The target was 4a-hydroxytetrahydrobiopterin dehydratase from Synechococcales.

Target sequence: MEQPWTKRQRPDRLERRIEFADYESTRLFLERLNELSEQHQRYPDISFGRTYVNLTLRAEPDDNPLGDAEFSFATAVDALGN

Starting nanobody, numbered sequentially along the chain: DVQLVESGGGLVQPGGSLRLSCAASGRISEDYFMGWFRQAPGKEREFIGAISLLTGLKYYALSEKGRFTISRDNSKNTLYLQMNSLRPEDTAVYYCAAEPRLSWRGPGDAYWGQGTLVTVSS

The two are predicted to dock like this:
């Protein structure tokens, strides 16, 4: 699958769940995600457990449609989730 | 059930510092975040920052970087907000929250404290 994100409406958003083999992999991903958020100035909503992360990306402000900034960030996140 | 109680607010001069505390009672799941929000008069509640209870990773709103620091004392189940270089626009009620999902715009389902007032004024 070229993009593992699910596009949703009301509000427009991208959602993704990522599963990891262990806690250390999950924690490392979250550290890298933090760095990526600073680089892109994009901050997904996050929930996670020891071996999974759920992410939601929305436009800024919320009533804007999803745009190139959100899709570019989602692609960069995909590169981390390997 | 969980209760959160903020303390440490008060009147401070511009340029001053304050440390806010949030004491949690009850059990909070390790996959929660604990964080700080504030609400100035006539404005929406604003995310300041949060810490993951599981990983200890910290998340700060972009606008608050460098002046505010979140820390946690696991042995006392207490969250802190160190605020430095305070300005009049920092005047607000500061709220502690515990939430299962980090939301930069405001939590959906969360435990909230009652708030502690910070006034920055000459």
């Amino acid at each position: 699958m070229e993009q593992p994100w699910t596009k949703r409406q009301r509000p427009d958003r991208l959602e993704r769940r990522i599963e990891f083999a262990d806690y250390e992999s999950t924690r490392l991903f979250l550290e890298r995600l933090n760095e990526l958020s600073e680089q892109h100035q994009r901050y997904p909503d996050i929930s996670f457990g020891r071996t999974y992360v759920n992410l939601t990306l929305r436009a800024e402000p919320d009533d804007n449609p999803l745009g190139d900034a959100e899709f570019s960030f989602a692609t960069a996140v995909d590169a981390l989730g390997n | 059930d969980v209760q959160l109680v903020e303390s440490g607010g008060g009147l401070v001069q511009p340029g001053g510092s304050l440390r806010l505390s949030c004491a949690a009672s009850g059990r909070i799941s390790e996959d929660y975040f604990m964080g700080w929000f504030r609400q100035a008069p006539g404005k929406e509640r604003e995310f300041i920052g949060a810490i993951s209870l599981l990983t200890g990773l910290k998340y700060y709103a972009l606008s608050e970087k460098g002046r505010f620091t979140i820390s946690r004392d696991n042995s006392k189940n207490t969250l802190y907000l160190q605020m430095n270089s305070l300005r009049p626009e920092d005047t607000a009620v500061y709220y502690c929250a515990a939430e299962p999902r980090l939301s930069w715009r405001g939590p959906g389902d969360a435990y909230w404290g009652q708030g502690t007032l910070v006034t920055v004024s000459s």

All structures and binding effects described here were computed, not measured.

## Trial 1: Positions 101 and 102

Mutating the nanobody's Arg101 to Tyr and Leu102 to Trp was predicted to leave it a far weaker binder. In the starting design, which served as the first baseline, these CDR3 residues lay against a target strand. Arg101 formed a salt bridge with the target's Asp45, and Leu102 shared a backbone hydrogen bond with its Ile46. The variant had no reliable binding pose. Either the lost charge or the bulky indole could have been responsible.

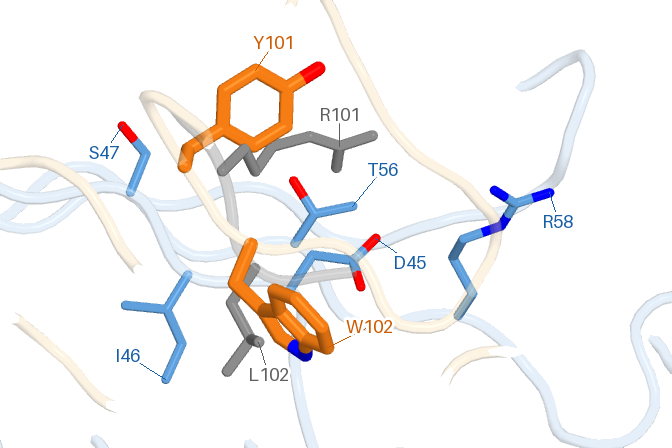
Arg101 to Tyr and Leu102 to Trp, with old side chains in gray, new ones in orange, and target residues including Asp45, Ile46 and Ser47 in blue. Throughout, dashed lines are the polar contacts of just the one model drawn; a bond that most other predictions lack is treated as absent in the text.

## Trial 2: Position 54

In the Leu54 to Tyr variant, predicted recognition of the target was poorer. This CDR2 leucine had nestled against the target's Tyr23, Phe48, Gly49 and Arg50. The tyrosine version could not be placed with confidence, perhaps because a long, rigid ring fitted that patch less well.

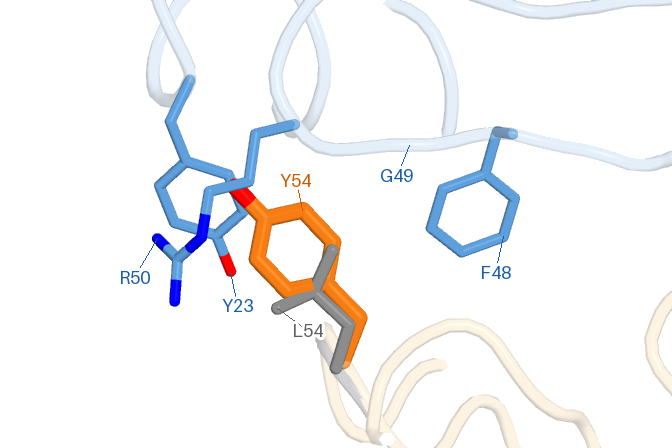
Leu54 to Tyr, overlaid on the baseline pose beside target Tyr23, Phe48, Gly49 and Arg50.

## Trial 3: Positions 52 and 59

Incorporating Ser52 to Val and Tyr59 to Trp sharply reduced predicted affinity. Ser52 had rested on the target's Phe48, and Tyr59 on its helix residue Asn34. No convincing complex emerged. Both mutations added bulk where the surfaces already met, so crowding was plausible at either site.

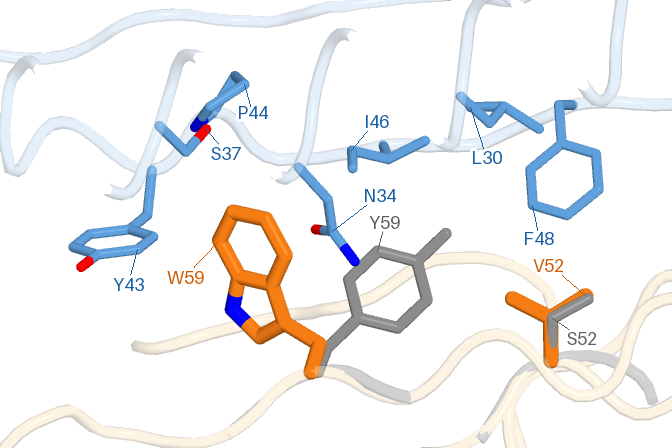
Ser52 to Val and Tyr59 to Trp on the baseline pose, with target residues including Asn34, Tyr43 and Phe48.

## Trial 4: Position 33

Phe33 to Leu, when placed in the baseline, shifted modelled binding very unfavorably. The CDR1 phenylalanine had covered the target's Ile46 and Phe48, and without it the pose became uncertain. Leucine is also hydrophobic, which suggested that the ring's size and flat face mattered here.

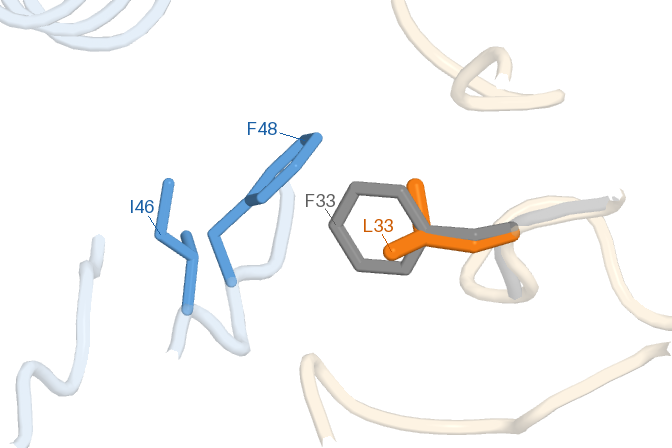
Phe33 to Leu, superimposed on the baseline pose with target Ile46 and Phe48.

## Trial 5: Positions 28 and 106

Ile28 to Leu with Gly106 to Asp appeared beneficial to predicted binding, and both entered the baseline. Position 28 had no stable target contact before or after. Asp106 just grazed the target's Arg58, where glycine had made no lasting contact.

Elsewhere, the binder's Arg101 no longer sat close to that like-charged arginine, and its Trp104 lost a hydrogen bond to the backbone of target Tyr43. Better charge balance may have helped, but neither mutation was tested alone.

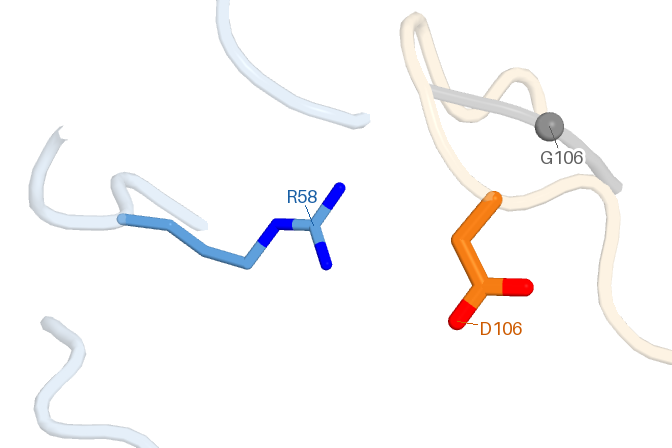
Gly106 to Asp, shown with target Arg58.

## Trial 6: Position 109

Changing Asp109 to Arg was predicted to make the nanobody a much weaker binder. This CDR3 aspartate had no persistent contact with the target, yet reversing its charge left no dependable pose. The contacts did not explain the loss.

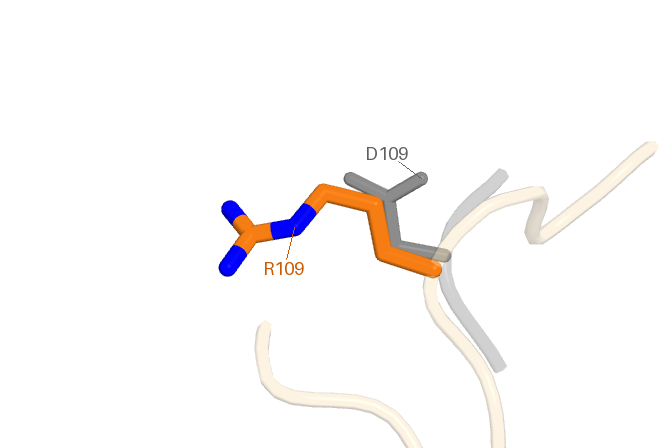
Asp109 to Arg on the baseline pose, with no target residue near enough to draw.

## Trial 7: Position 30

In the Glu30 to Gln variant, computed recognition was far poorer. Glu30, in CDR1, had formed a salt bridge with the target's Arg50, whereas glutamine found no steady partner. New packing of the binder's Leu102 against target Ile46 did not compensate. Since glutamine keeps nearly the same shape, the negative charge was probably what counted.

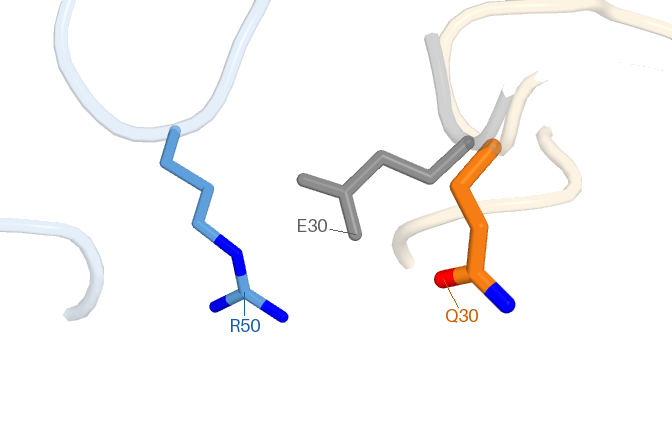
Glu30 to Gln, shown with target Arg50.

## Trial 8: Positions 31 and 52

Introducing Asp31 to Ser and Ser52 to Thr greatly lowered expected affinity. Asp31 had only brushed the target's Phe48 and Tyr52, while Ser52 sat directly against that phenylalanine. The variant gave no trustworthy pose. Threonine branches at its beta carbon, like the valine in trial 3, hinting at limited room at position 52, although both came with a second mutation.

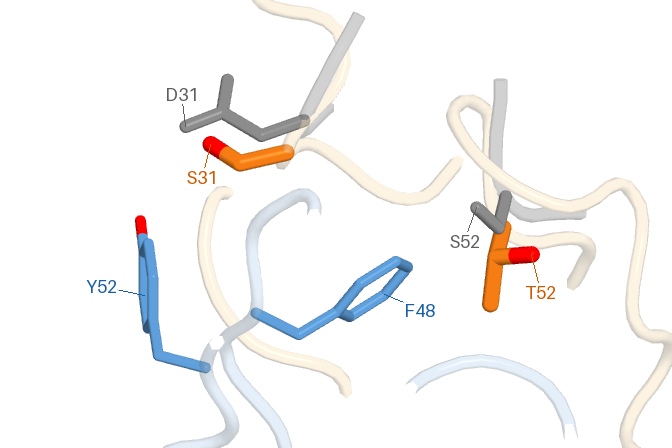
Asp31 to Ser and Ser52 to Thr, beside target Phe48 and Tyr52.

## Trial 9: Position 103

Ser103 to Thr shifted predicted binding favorably and was carried forward. The CDR3 serine had made only glancing contact with the target's Asp45 and Arg58, whereas threonine packed against Asp45. Its extra methyl group probably filled out the contact while preserving a hydroxyl. The gain came even though the binder's Arg105 lost a hydrogen bond to the backbone of target Ala59.

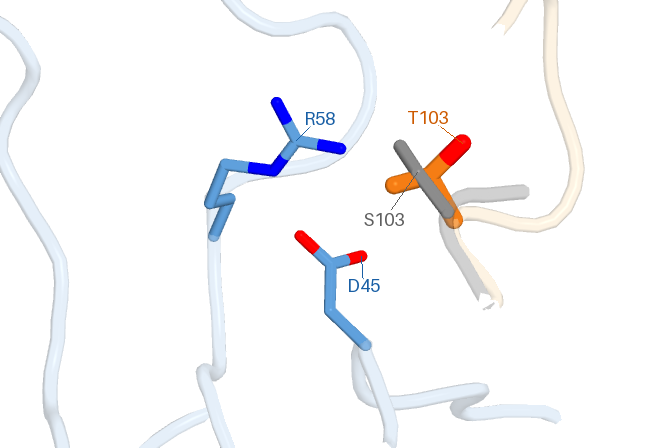
Ser103 to Thr, next to target Asp45 and Arg58.

## Trial 10: Positions 31 and 52

Asp31 to Asn with Ser52 to Ala appeared largely inconsequential for modelled binding, and the baseline was kept. Asn31 skimmed the target's Phe48 and Tyr52 as aspartate had, and Ala52 still rested on Phe48. The binder's Leu54 gained a backbone hydrogen bond to target Tyr23 but lost its packing against Gly49. Small size thus seemed more important at position 52 than the hydroxyl.

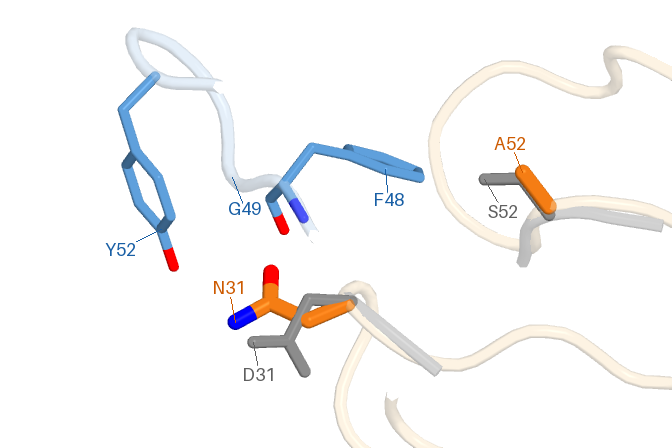
Asp31 to Asn and Ser52 to Ala, beside target Phe48 and Tyr52.

## Trial 11: Positions 99 and 109

Mutating Glu99 to Phe and Asp109 to Arg was predicted to give a stronger binder, which became the baseline. Neither CDR3 position had a steady target contact before or after. The binder's framework Lys65 gained a salt bridge with target Glu38, while its Arg105 stopped packing against target Arg58.

Arg109 had fared very badly alone in trial 6, so its effect apparently depended on context, which now included Phe99 and Thr103. A change in how the loop was supported is possible, but direct contacts offered no explanation.

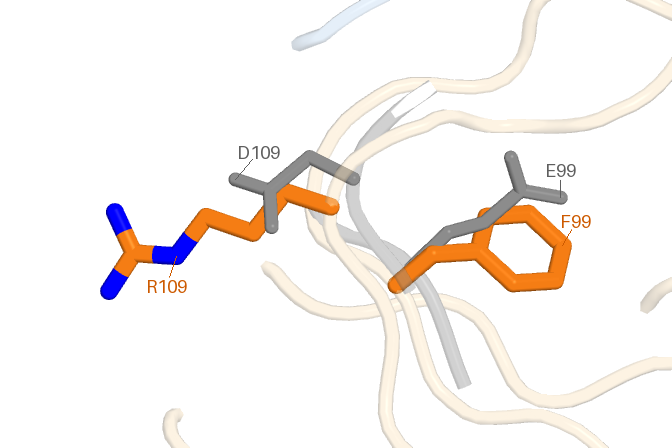
Glu99 to Phe and Asp109 to Arg, with no target residue close enough to show.

## Trial 12: Position 105

In the Arg105 to Ser variant, predicted recognition was essentially intact. Arg105 had formed a salt bridge with the target's Asp62 while sitting near its positive Arg58. Serine engaged neither, so losing an attraction and a repulsion may have roughly cancelled out. In the binder's framework, Leu62 picked up contact with target Tyr43, and Lys65 lost its bridge to target Glu38. The baseline kept arginine.

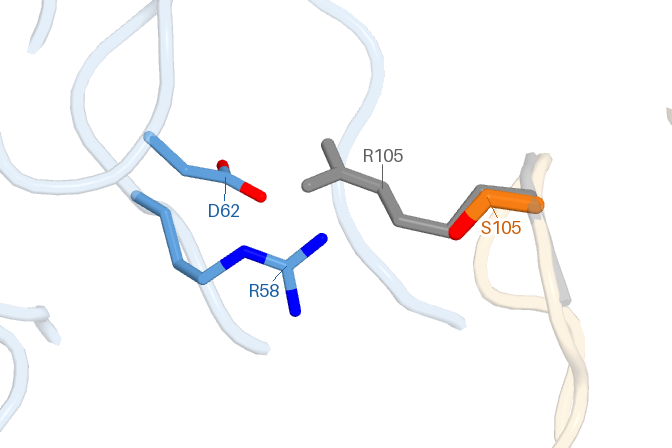
Arg105 to Ser, with target Arg58 and Asp62.

## Trial 13: Positions 52 and 101

Incorporating Ser52 to Ala and Arg101 to Asp severely reduced computed affinity and left no credible pose. Ser52 had touched target Phe48, a contact alanine preserved in trial 10, so suspicion fell mainly on position 101. Arginine there had lain along the target's Asp45 and Ser47, forming a salt bridge to Asp45 and a hydrogen bond to Thr56. Aspartate would lack that reach and bring a negative charge toward an acidic partner.

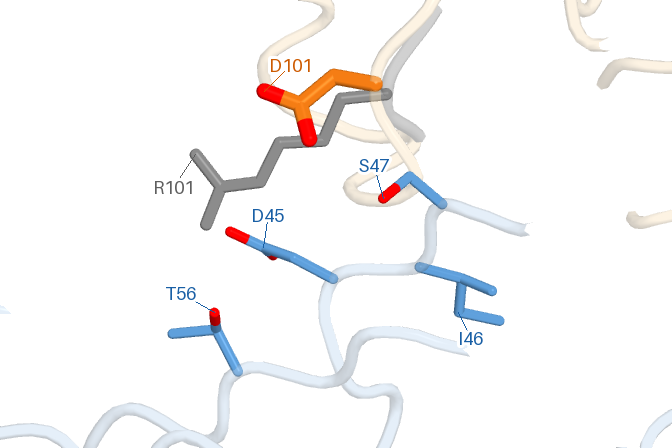
Arg101 to Asp, overlaid on the baseline pose with target Asp45, Ile46, Ser47 and Thr56.

## Trial 14: Positions 57 and 103

Leu57 to Ile and Thr103 to Ser, placed together in the baseline, shifted predicted binding unfavorably. Isoleucine kept leucine's contacts with Leu30 and Glu31 on the target helix, though the binder's Thr55 lost a backbone hydrogen bond to target Arg27. Ser103 returned to a marginal touch on target Asp45 and Arg58. Undoing trial 9 could account for the decline, but isoleucine may have contributed.

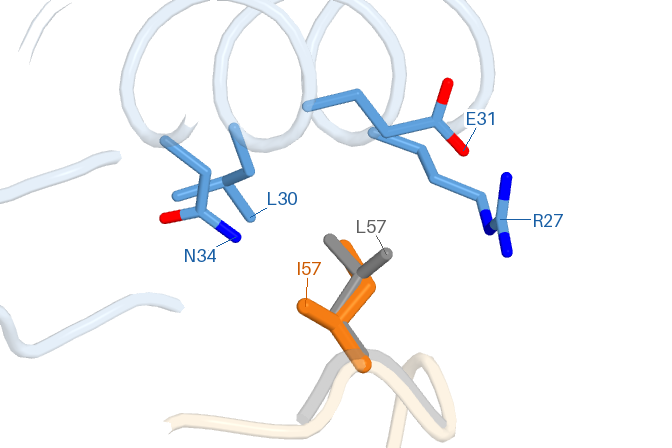
Leu57 to Ile, facing target Arg27, Leu30, Glu31 and Asn34.

## Trial 15: Positions 59 and 102

Tyr59 to Thr with Leu102 to Ile appeared highly detrimental to predicted binding. Tyr59 had leaned on target Asn34, and Leu102 had paired its backbone with target Ile46. The variant adopted a different pose, with Thr59 against the target's Ser72 and Ile102 against its Trp5. Losing the aromatic ring, or adding a beta branch beside the backbone pairing, might have undermined the original arrangement.

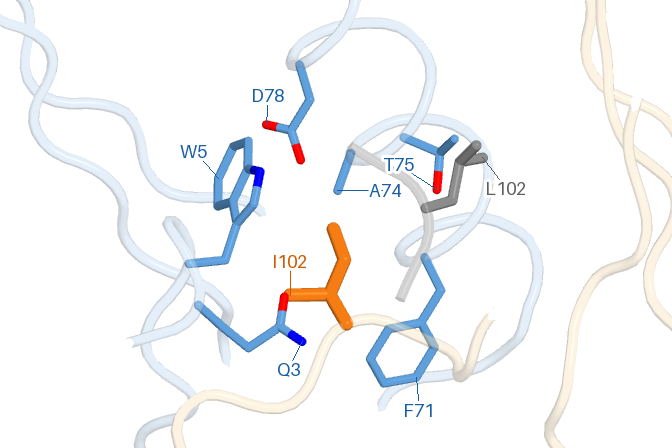
Leu102 to Ile, with the old binder laid onto the new pose near target residues including Trp5, Phe71 and Thr75.

## Trial 16: Positions 57 and 103

Switching Leu57 to Glu and Thr103 to Ser was expected to leave a far weaker binder. No well-defined pose remained. The serine presumably gave up packing on target Asp45 again, but the drop was larger than in trial 14, pointing to the glutamate. It put a carboxylate where leucine had met the target's hydrophobic Leu30 and acidic Glu31, probably a poor match for both.

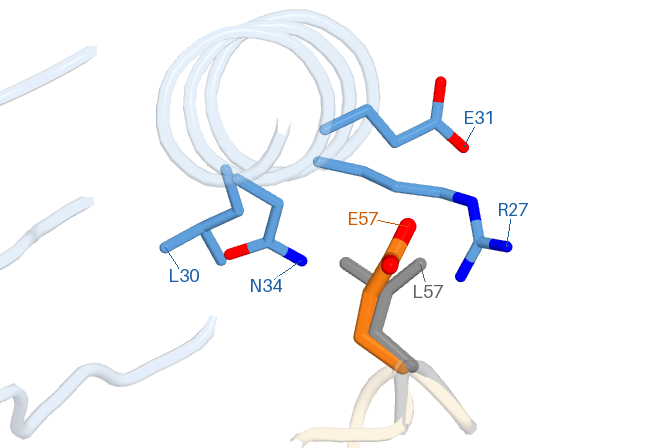
Leu57 to Glu on the baseline pose, with target Arg27, Leu30, Glu31 and Asn34.

## Trial 17: Positions 54 and 102

With Leu54 to Val and Leu102 to Ile, modelled recognition was much poorer, and the binder could not be reliably positioned. Valine may have been too short to span the target's Tyr23, Phe48, Gly49 and Arg50 as leucine had. Isoleucine may have disturbed the backbone hydrogen bond to target Ile46. The two effects could not be separated.

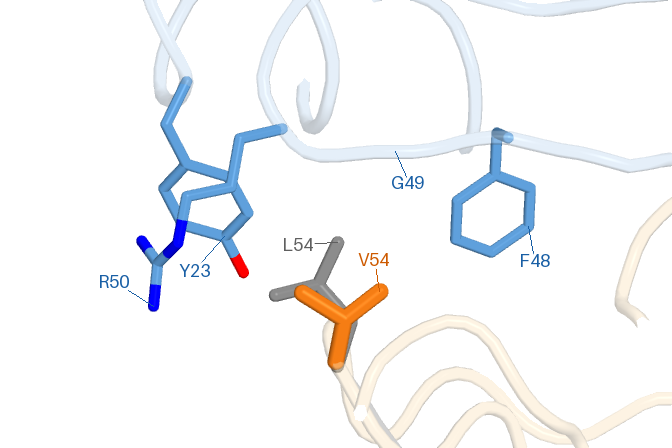
Leu54 to Val, superimposed on the baseline pose with target Tyr23, Phe48, Gly49 and Arg50.

## Trial 18: Position 100

Incorporating Pro100 to Gln did not appreciably alter predicted affinity, and the baseline kept proline. Both residues only grazed the target's Ile46 and Ser47, although the binder's Arg101 lost its packing against target Asp45 in the variant. Proline's rigidity seemed dispensable here.

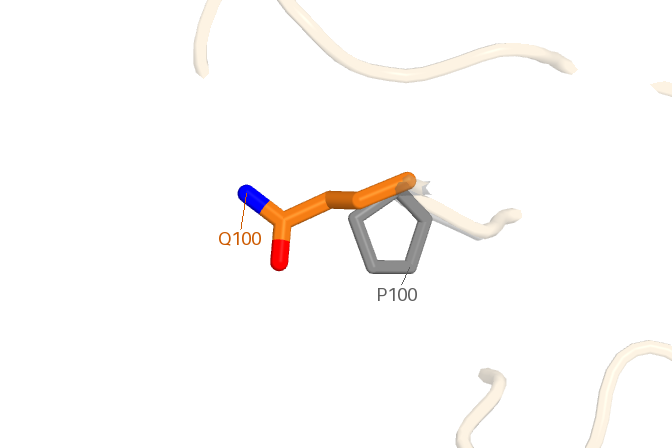
Pro100 to Gln, with no target residue near enough to draw.

## What the target wants from a binder

The best design came from trial 11 and was predicted to bind far better than the start, with a confidently modelled interface. It carried Ile28 to Leu, Glu99 to Phe, Ser103 to Thr, Gly106 to Asp and Asp109 to Arg.

Final sequence: DVQLVESGGGLVQPGGSLRLSCAASGRLSEDYFMGWFRQAPGKEREFIGAISLLTGLKYYALSEKGRFTISRDNSKNTLYLQMNSLRPEDTAVYYCAAFPRLTWRDPGRAYWGQGTLVTVSS

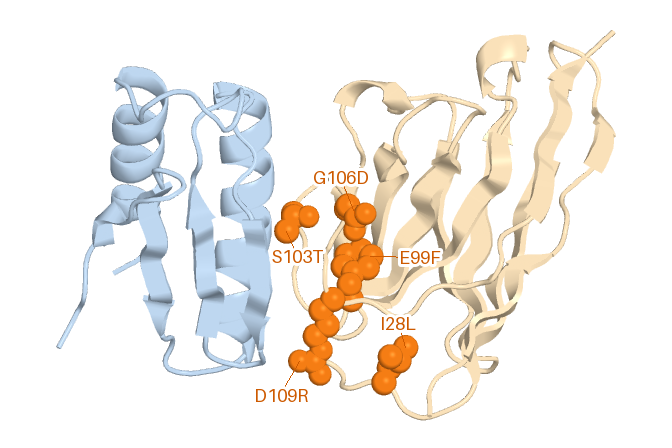
The whole final complex, with the target in pale blue, the binder in pale orange and side chains that differ from the start as orange spheres.

Around the target's Phe48, the predictions favored a close fit from the binder: an aromatic ring at 33, a small residue at 52 and leucine at 54. Along the target helix, they favored hydrophobic Leu57 and retaining Tyr59, though both were changed only in paired mutations. The binder's Thr55, Lys65 and Trp104 also made contacts but were never varied.

The preferred charges were an acid at binder position 30, facing target Arg50, and arginine at 101, facing target Asp45. Along the same target strand, the predictions favored Leu102 with its backbone hydrogen bond, and Thr103, the only gain traced to a single mutation. Binder positions 31, 100 and 105 each tolerated a substitution, while Arg109 appeared in an improved design only alongside Phe99 and Thr103.

The predictions argued against neutralizing the binder's Glu30 or shrinking its Phe33. Mostly through paired mutations, they also disfavored acids at 57 or 101, beta-branched residues at 52 or 102, and larger or smaller replacements for Leu54.